Researcher: The target is an HTH LytTR-type domain-containing protein: MKIRFEEKQDIPENDPCVVIQAKHLSDQAREVMDYLEQFSTVNQVVIPIKTDDHLIMVKIDDIILAEIDKNQLTIYTTDKTFTVRDTLTNFQHRINRRNFLQISRHAVMNIDHLESLSDSFSGNMMAKLTRGVKSSVSRKYVKSLMDYLGV

The starting minibinder is: GFIVDFRAFLKSPFFKGFSSLRGKMALLIFFVKRFKPKAVKSSERAREIRRELEKLVKEAEKDPNERIKLELQKKLRELRRVIKEDEAKQ

Predicted structure:
Amino acid sequence: MKIRFEEKQDIPENDPCVVIQAKHLSDQAREVMDYLEQFSTVNQVVIPIKTDDHLIMVKIDDIILAEIDKNQLTIYTTDKTFTVRDTLTNFQHRINRRNFLQISRHAVMNIDHLESLSDSFSGNMMAKLTRGVKSSVSRKYVKSLMDYLGV
Amino acid sequence: GFIVDFRAFLKSPFFKGFSSLRGKMALLIFFVKRFKPKAVKSSERAREIRRELEKLVKEAEKDPNERIKLELQKKLRELRRVIKEDEAKQ
Repeated sequence: MKIRFEEKQDIPENDPCVVIQAKHLSDQAREVMDYLEQFSTVNQVVIPIKTDDHLIMVKIDDIILAEIDKNQLTIYTTDKTFTVRDTLTNFQHRINRRNFLQISRHAVMNIDHLESLSDSFSGNMMAKLTRGVKSSVSRKYVKSLMDYLGV
Repeated sequence: GFIVDFRAFLKSPFFKGFSSLRGKMALLIFFVKRFKPKAVKSSERAREIRRELEKLVKEAEKDPNERIKLELQKKLRELRRVIKEDEAKQ
């Protein structure tokens, strides 16, 4: 197997592309793909999100917020917004990252996308996230935010 | 086809740690503004820590960095401890 690095100016910084070139999708090529997928799972960079039509690979770092309404999970990312059939608990378990914290009964926030947190008139708080995404933070979940900070 | 680029992969944020300065700073600033000692029940030590936190928050809002984040965390933890001690002396 030959390995080379190629610079491409149109690829975003810190978002490298992996391309496997072979005459056929051989067993060896599949083993390399499986290794890369297994590597990603152990130190998971992306997760598969199954929509009605197709499977989308989403970078975990690009996920801003996930909100549940009944059995529909809306996932806000830096590029697009997806709606899938899932539970909030299952989604959070699949991500398995400490920076994804539940902020209400219906929302999980990626702390890395938090820009500000403020009080609101309802006694809840308002999280302002990247791309103008906003979500209410219930007082019940304040302790978990403080525990995340180690204070 | 796929192009395998192990050098770029090894240099990715994946290997450099996963701490977010922005998100943690936003939480710290919010909690510092929320934790105010009561004047009647608070010690001079609690009020002193509070003043130090207010100065650090102003610095953080102008030039956020990892050093200020760590100082905010340390002092906010200390303030919570001192407030609990002050309240226990009632």

Where do they meet?

Modeller: The binder's second helix lies across a hydrophobic target patch including Ile111, Leu114, Leu117 and Leu149, flanked by Asp112 and Asp119. Its fourth helix meets the target's C-terminus. All structures and binding changes here are computed predictions, not observations. Substituted residues are always the binder's, their partners the target's, and the parent is the best design so far.

Researcher: Take proline 13 to leucine, leucine 27 to phenylalanine, phenylalanine 35 to tyrosine and leucine 76 to phenylalanine. Leu27 touches Ile111, Leu114 and Leu149, Leu76 touches Val151, and the others lack steady partners. Would you expect these to help engagement?

Modeller: No, they should hinder it greatly. Phe27 additionally reaches Met109, Leu117 and Leu145, and Phe76 reaches Met146, but binder Arg80 stops packing against Val151. The rings may be too bulky for a close fit.

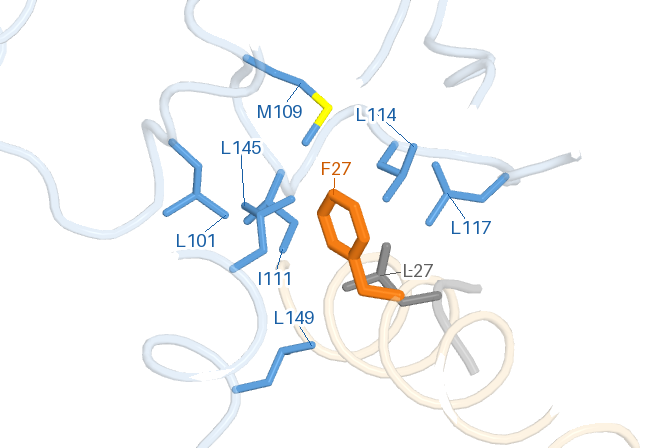
Leucine 27 to phenylalanine near Ile111, Leu114 and Leu149, with old side chains gray, new ones orange and target residues blue. Only one of the repeated predictions is pictured each time, with dashes for its possible hydrogen bonds; the text follows the consensus of the predictions, so the two can differ.

Researcher: Consider phenylalanine 2 to methionine and arginine 22 to threonine. Only Arg22 has a partner, hydrogen-bonding to Asp112's backbone. Is this a better binder than the parent?

Modeller: No, it is predicted to be poorer. The binder shifts and Thr22 merely grazes Leu114, probably being too short to replace that bond.

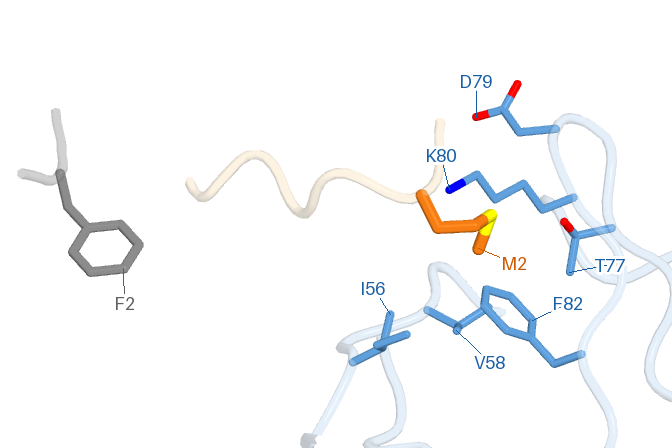
Phenylalanine 2 to methionine, with target Ile56, Val58 and Phe82.

Researcher: Now phenylalanine 9 to methionine, lysine 24 to asparagine, leucine 28 to methionine and phenylalanine 30 to leucine. Phe9 has no partner. Lys24 touches Tyr148 and Leu149, Leu28 touches Leu149, and Phe30 covers Leu117, Ser118 and Met125. Help or hurt?

Modeller: They hurt badly in the prediction, leaving no reliable placement. Reshaping three packing residues together may undermine the second helix's fit.

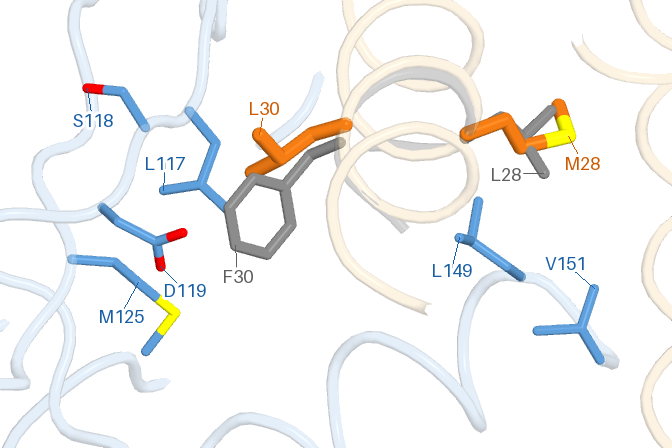
Phenylalanine 30 to leucine and leucine 28 to methionine, with target Leu117, Met125 and Leu149.

Researcher: Next, leucine 10 to phenylalanine and serine 20 to arginine. Leu10 has no partner, while Ser20 hydrogen-bonds to Asp112. True or false: these favor binding.

Modeller: True, as modelled, and this becomes the parent. Arg20 forms a salt bridge with Asp112 and, as the pose shifts, binder Lys16 pairs with Asp61. Phe10 makes no steady contact, so charge pairing is the likelier explanation.

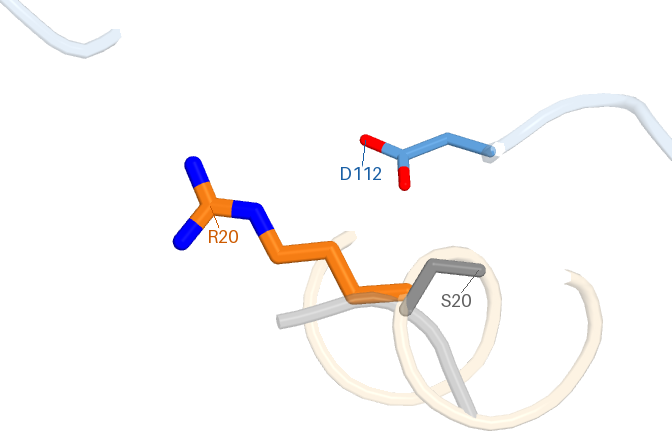
Serine 20 to arginine beside target Asp112.

Researcher: What consequence do leucine 28 to phenylalanine and arginine 34 to glutamine have? Leu28 rests on Leu149, and Arg34 pairs with Asp119.

Modeller: Predicted binding becomes much weaker, in a different pose. Phe28 lies against Gly150 and Val151 instead, and Gln34 has no partner. Either the larger ring or the lost salt bridge could be responsible.

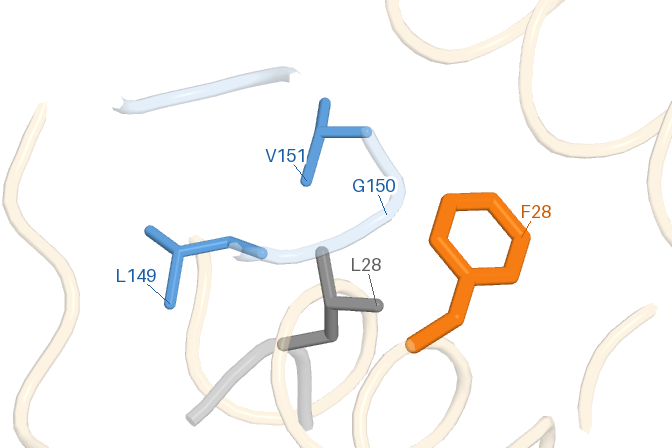
Leucine 28 to phenylalanine, with target Leu149, Gly150 and Val151.

Researcher: Ser19 and Arg20 both touch Asp112. What happens with serine 19 to histidine and arginine 20 to asparagine?

Modeller: Computed binding deteriorates, and the pose shifts. His19 keeps its contact, but Asn20 only brushes Gln38, Asp112 and Tyr148. A short, neutral amide cannot form the salt bridge, which probably explains the decline.

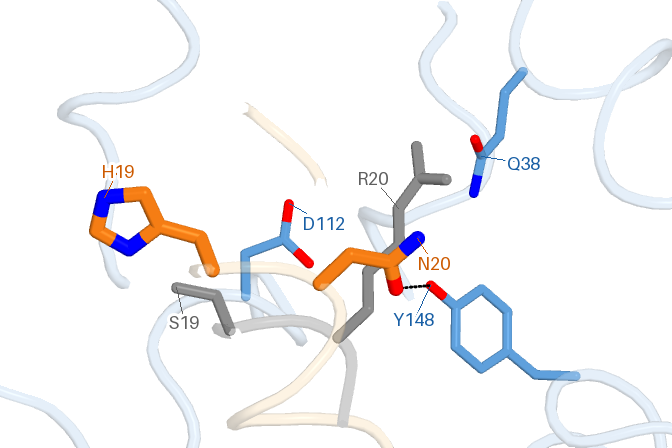
Arginine 20 to asparagine and serine 19 to histidine, near target Gln38, Asp112 and Tyr148.

Researcher: Leu27 sits among Ile111, Leu114, Leu145 and Leu149, and Leu28 touches Leu149. Would you expect leucine 27 to histidine with leucine 28 to phenylalanine to help?

Modeller: No, they should severely hinder engagement, and no dependable pose emerges. Histidine's polar ring seems ill suited to those hydrophobic neighbors, though Phe28 may share the blame.

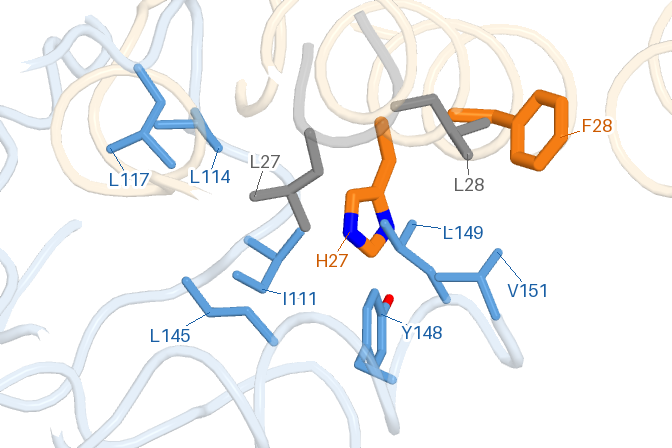
Leucine 27 to histidine and leucine 28 to phenylalanine, with target Ile111, Leu114 and Leu149.

Researcher: Take leucine 27 to lysine, phenylalanine 31 to tryptophan, arginine 34 to isoleucine and glutamate 66 to tyrosine. Leu27 and Arg34 sit as before, Phe31 touches Val142, Leu145, Met146 and Leu149, and Glu66 is unpaired. Is this the better binder?

Modeller: No, it is predicted to be far poorer, with no trustworthy placement. Burying lysine's charge is usually costly, and tryptophan may crowd the patch, but neither is tested alone.

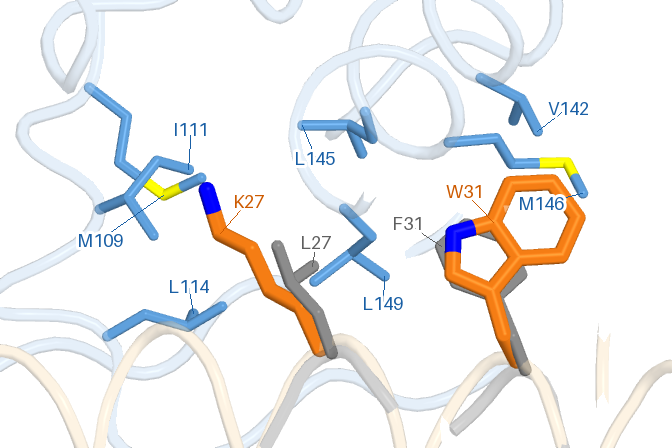
Leucine 27 to lysine and phenylalanine 31 to tryptophan, with target Ile111, Val142 and Leu149.

Researcher: Do valine 4 to lysine, arginine 7 to serine, phenylalanine 30 to tyrosine and leucine 70 to asparagine help or hurt? Only Phe30 has partners: Leu117, Ser118, Asp119 and Met125.

Modeller: They help in the model, and all carry forward. Tyr30 keeps that packing and adds a hydrogen bond to Asp119. Asn70 just grazes Glu31, and the other two make no steady contact. The hydroxyl plausibly suits this polar rim, although its contribution isn't isolated.

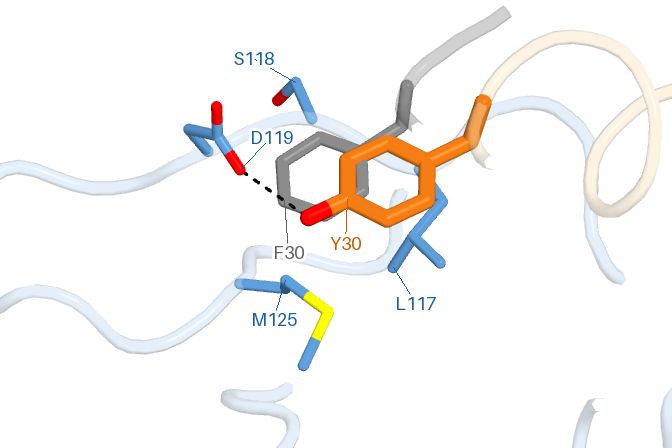
Phenylalanine 30 to tyrosine, with target Leu117, Ser118, Asp119 and Met125.

Researcher: Pro13 brushes Val42, and Lys74 pairs with Asp27. True or false: proline 13 to glutamine with lysine 74 to tyrosine favors binding.

Modeller: False; predicted binding is essentially unaffected, so the parent stays. Both contacts disappear, suggesting they contribute little.

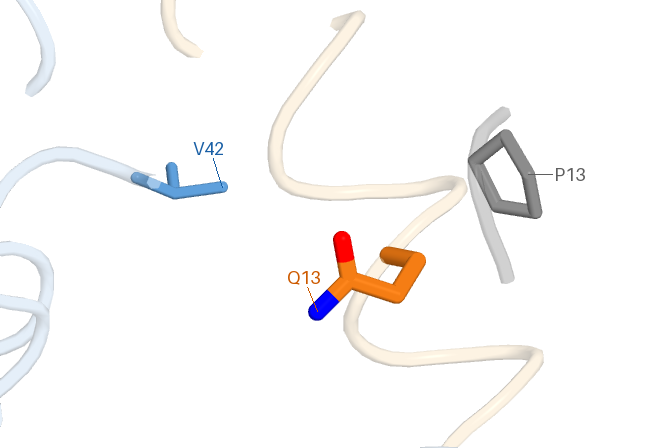
Proline 13 to glutamine near target Val42.

Researcher: Ala26 touches Leu114, and Gln73 hydrogen-bonds to Leu149's backbone. What consequence do alanine 26 to isoleucine and glutamine 73 to arginine have?

Modeller: Modelled binding becomes stronger, making this the parent. Ile26 covers Leu114, Glu115 and Ser116. Arg73 packs against Leu149 and Gly150 and forms salt bridges with Asp27 and Glu31, despite the target's nearby Arg30. Broader packing and complementary charge may both contribute.

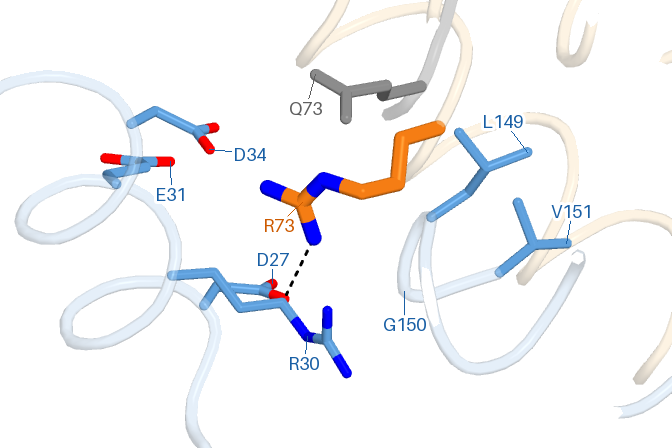
Glutamine 73 to arginine, with target Asp27, Arg30, Glu31 and Leu149.

Researcher: What happens with phenylalanine 15 to tyrosine, arginine 20 to histidine, leucine 28 to tyrosine and arginine 80 to aspartate? Phe15 grazes Thr41, Arg20 engages Glu37, Asn99 and Asp112, Leu28 touches Leu149, and Arg80 holds Met146 and Val151's backbone.

Modeller: Predicted binding deteriorates sharply, and the binder shifts. His20 hydrogen-bonds to Asp112 but forms no salt bridges, while Tyr15 and Asp80 lose contact. Tyr28's new bond to Leu149's backbone apparently cannot compensate for losing both arginines.

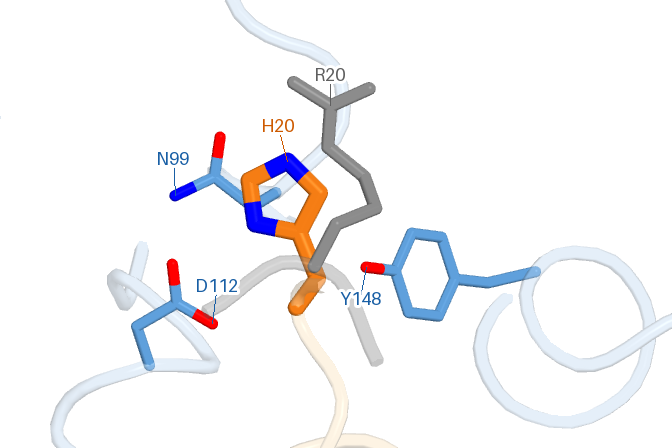
Arginine 20 to histidine, with target Asn99, Asp112 and Tyr148.

Researcher: Would you expect phenylalanine 10 to tyrosine and lysine 24 to glutamate to help? Phe10 has no partner. Lys24 pairs with Asp34 and Glu37, lies near Arg98, and touches Tyr148 and Leu149.

Modeller: No, predicted engagement seems unaffected, and the parent stays. Glu24 keeps the packing, hydrogen-bonds to Tyr148 and pairs with the target's Arg30. These mixed surroundings appear to offer partners for either charge.

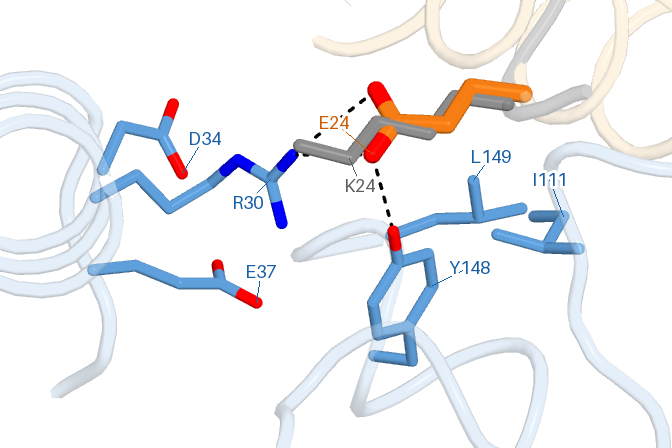
Lysine 24 to glutamate, with target Arg30, Asp34, Glu37 and Tyr148.

Researcher: Arg34 now only skims Gly123, Met125, Arg139 and Val142. Glu66 touches Gln38, near the target's Asp34. Does arginine 34 to aspartate with glutamate 66 to arginine make a better binder?

Modeller: No, it is modelled on par with the parent, which stays. Binder Asp34 pairs with Arg139 but approaches the like-charged Asp119. Arg66 hydrogen-bonds to Gln38, while binder Arg73 loses its salt bridge to Glu31. Gains and losses may cancel.

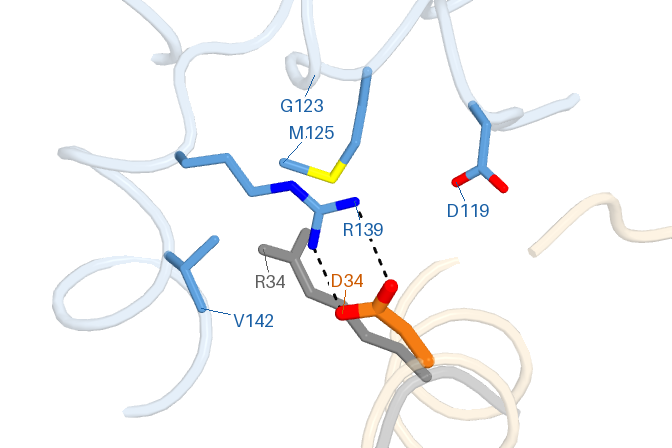
Arginine 34 to aspartate, with target Asp119 and Arg139.

Researcher: Consider arginine 22 to glutamine, lysine 24 to arginine, isoleucine 26 to phenylalanine and lysine 69 to methionine. Arg22 bonds to Leu114's backbone, Lys24 and Ile26 sit as described, and Lys69 pairs with Asp34. Help or hurt?

Modeller: They are predicted to hurt considerably. Gln22 loses the hydrogen bond, Arg24 keeps only its packing, Phe26 misses Ser116, and Met69 has no partner. Binder Arg20 also releases Glu37. The accumulated losses probably matter more than any single one.

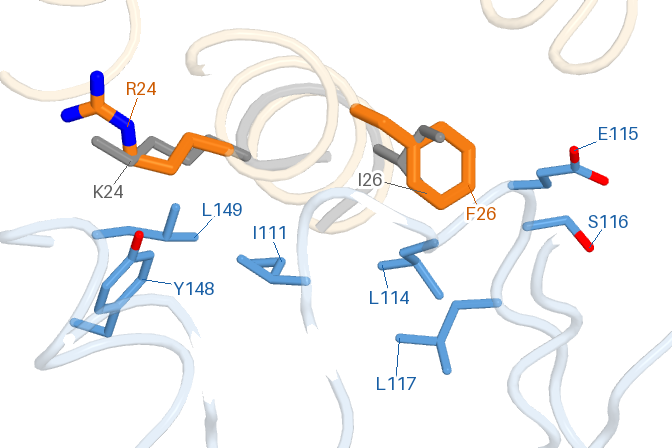
Lysine 24 to arginine and isoleucine 26 to phenylalanine, with target Leu114, Ser116 and Tyr148.

Researcher: Tyr30 covers Leu117, Ser118 and Met125 and bonds to Asp119. Phe31 touches Val142, Leu145, Met146 and Leu149. True or false: tyrosine 30 to arginine with phenylalanine 31 to serine favors binding.

Modeller: False; they should strongly disfavor it, and no credible pose is found. Removing both rings probably strips away much of the hydrophobic contact.

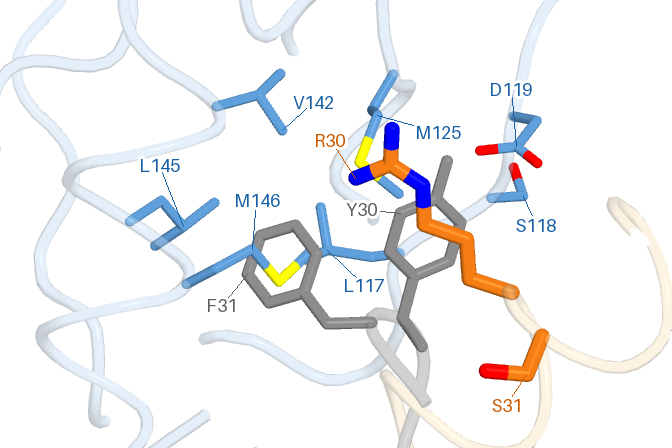
Tyrosine 30 to arginine and phenylalanine 31 to serine, with target Leu117, Met125 and Leu145.

Researcher: Which design is best overall?

Modeller: The one carrying Lys4, Ser7, Phe10, Arg20, Ile26, Tyr30, Asn70 and Arg73. It has a confidently modelled interface and is predicted to bind far better than the start: GFIKDFSAFFKSPFFKGFSRLRGKMILLIYFVKRFKPKAVKSSERAREIRRELEKLVKEAEKDPNERIKNELRKKLRELRRVIKEDEAKQ

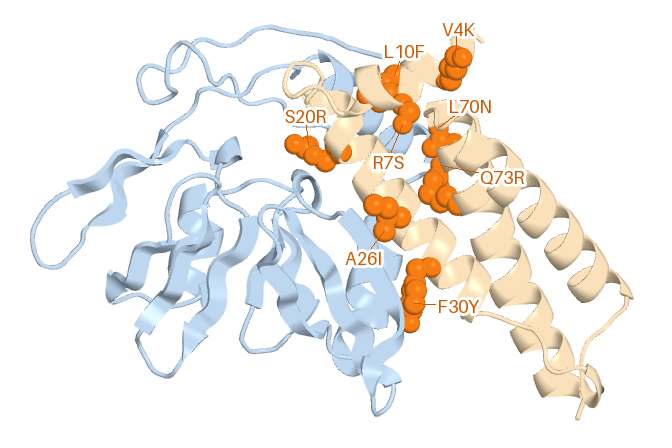
The final complex, target pale blue and binder pale orange, with side chains that differ from the start as orange spheres.

Researcher: What does this target want from a binder?

Modeller: The predictions favor a hydrophobic core on the binder's second helix: isoleucine at 26, leucines at 27 and 28, phenylalanine at 31, and tyrosine at 30 reaching the target's Asp119. Around it, they favor arginines: at 20 and 73 for the target's acidic residues, at 22 for its backbone, and at 80, alongside Arg77, for its C-terminus. Positions 24 and 34 can tolerate charge reversal.

They disfavor rings at 27 or 28, polar replacements at 27 or 31, and shorter, uncharged residues at 20 or 22. Every design changes several positions, so these individual preferences remain inferences.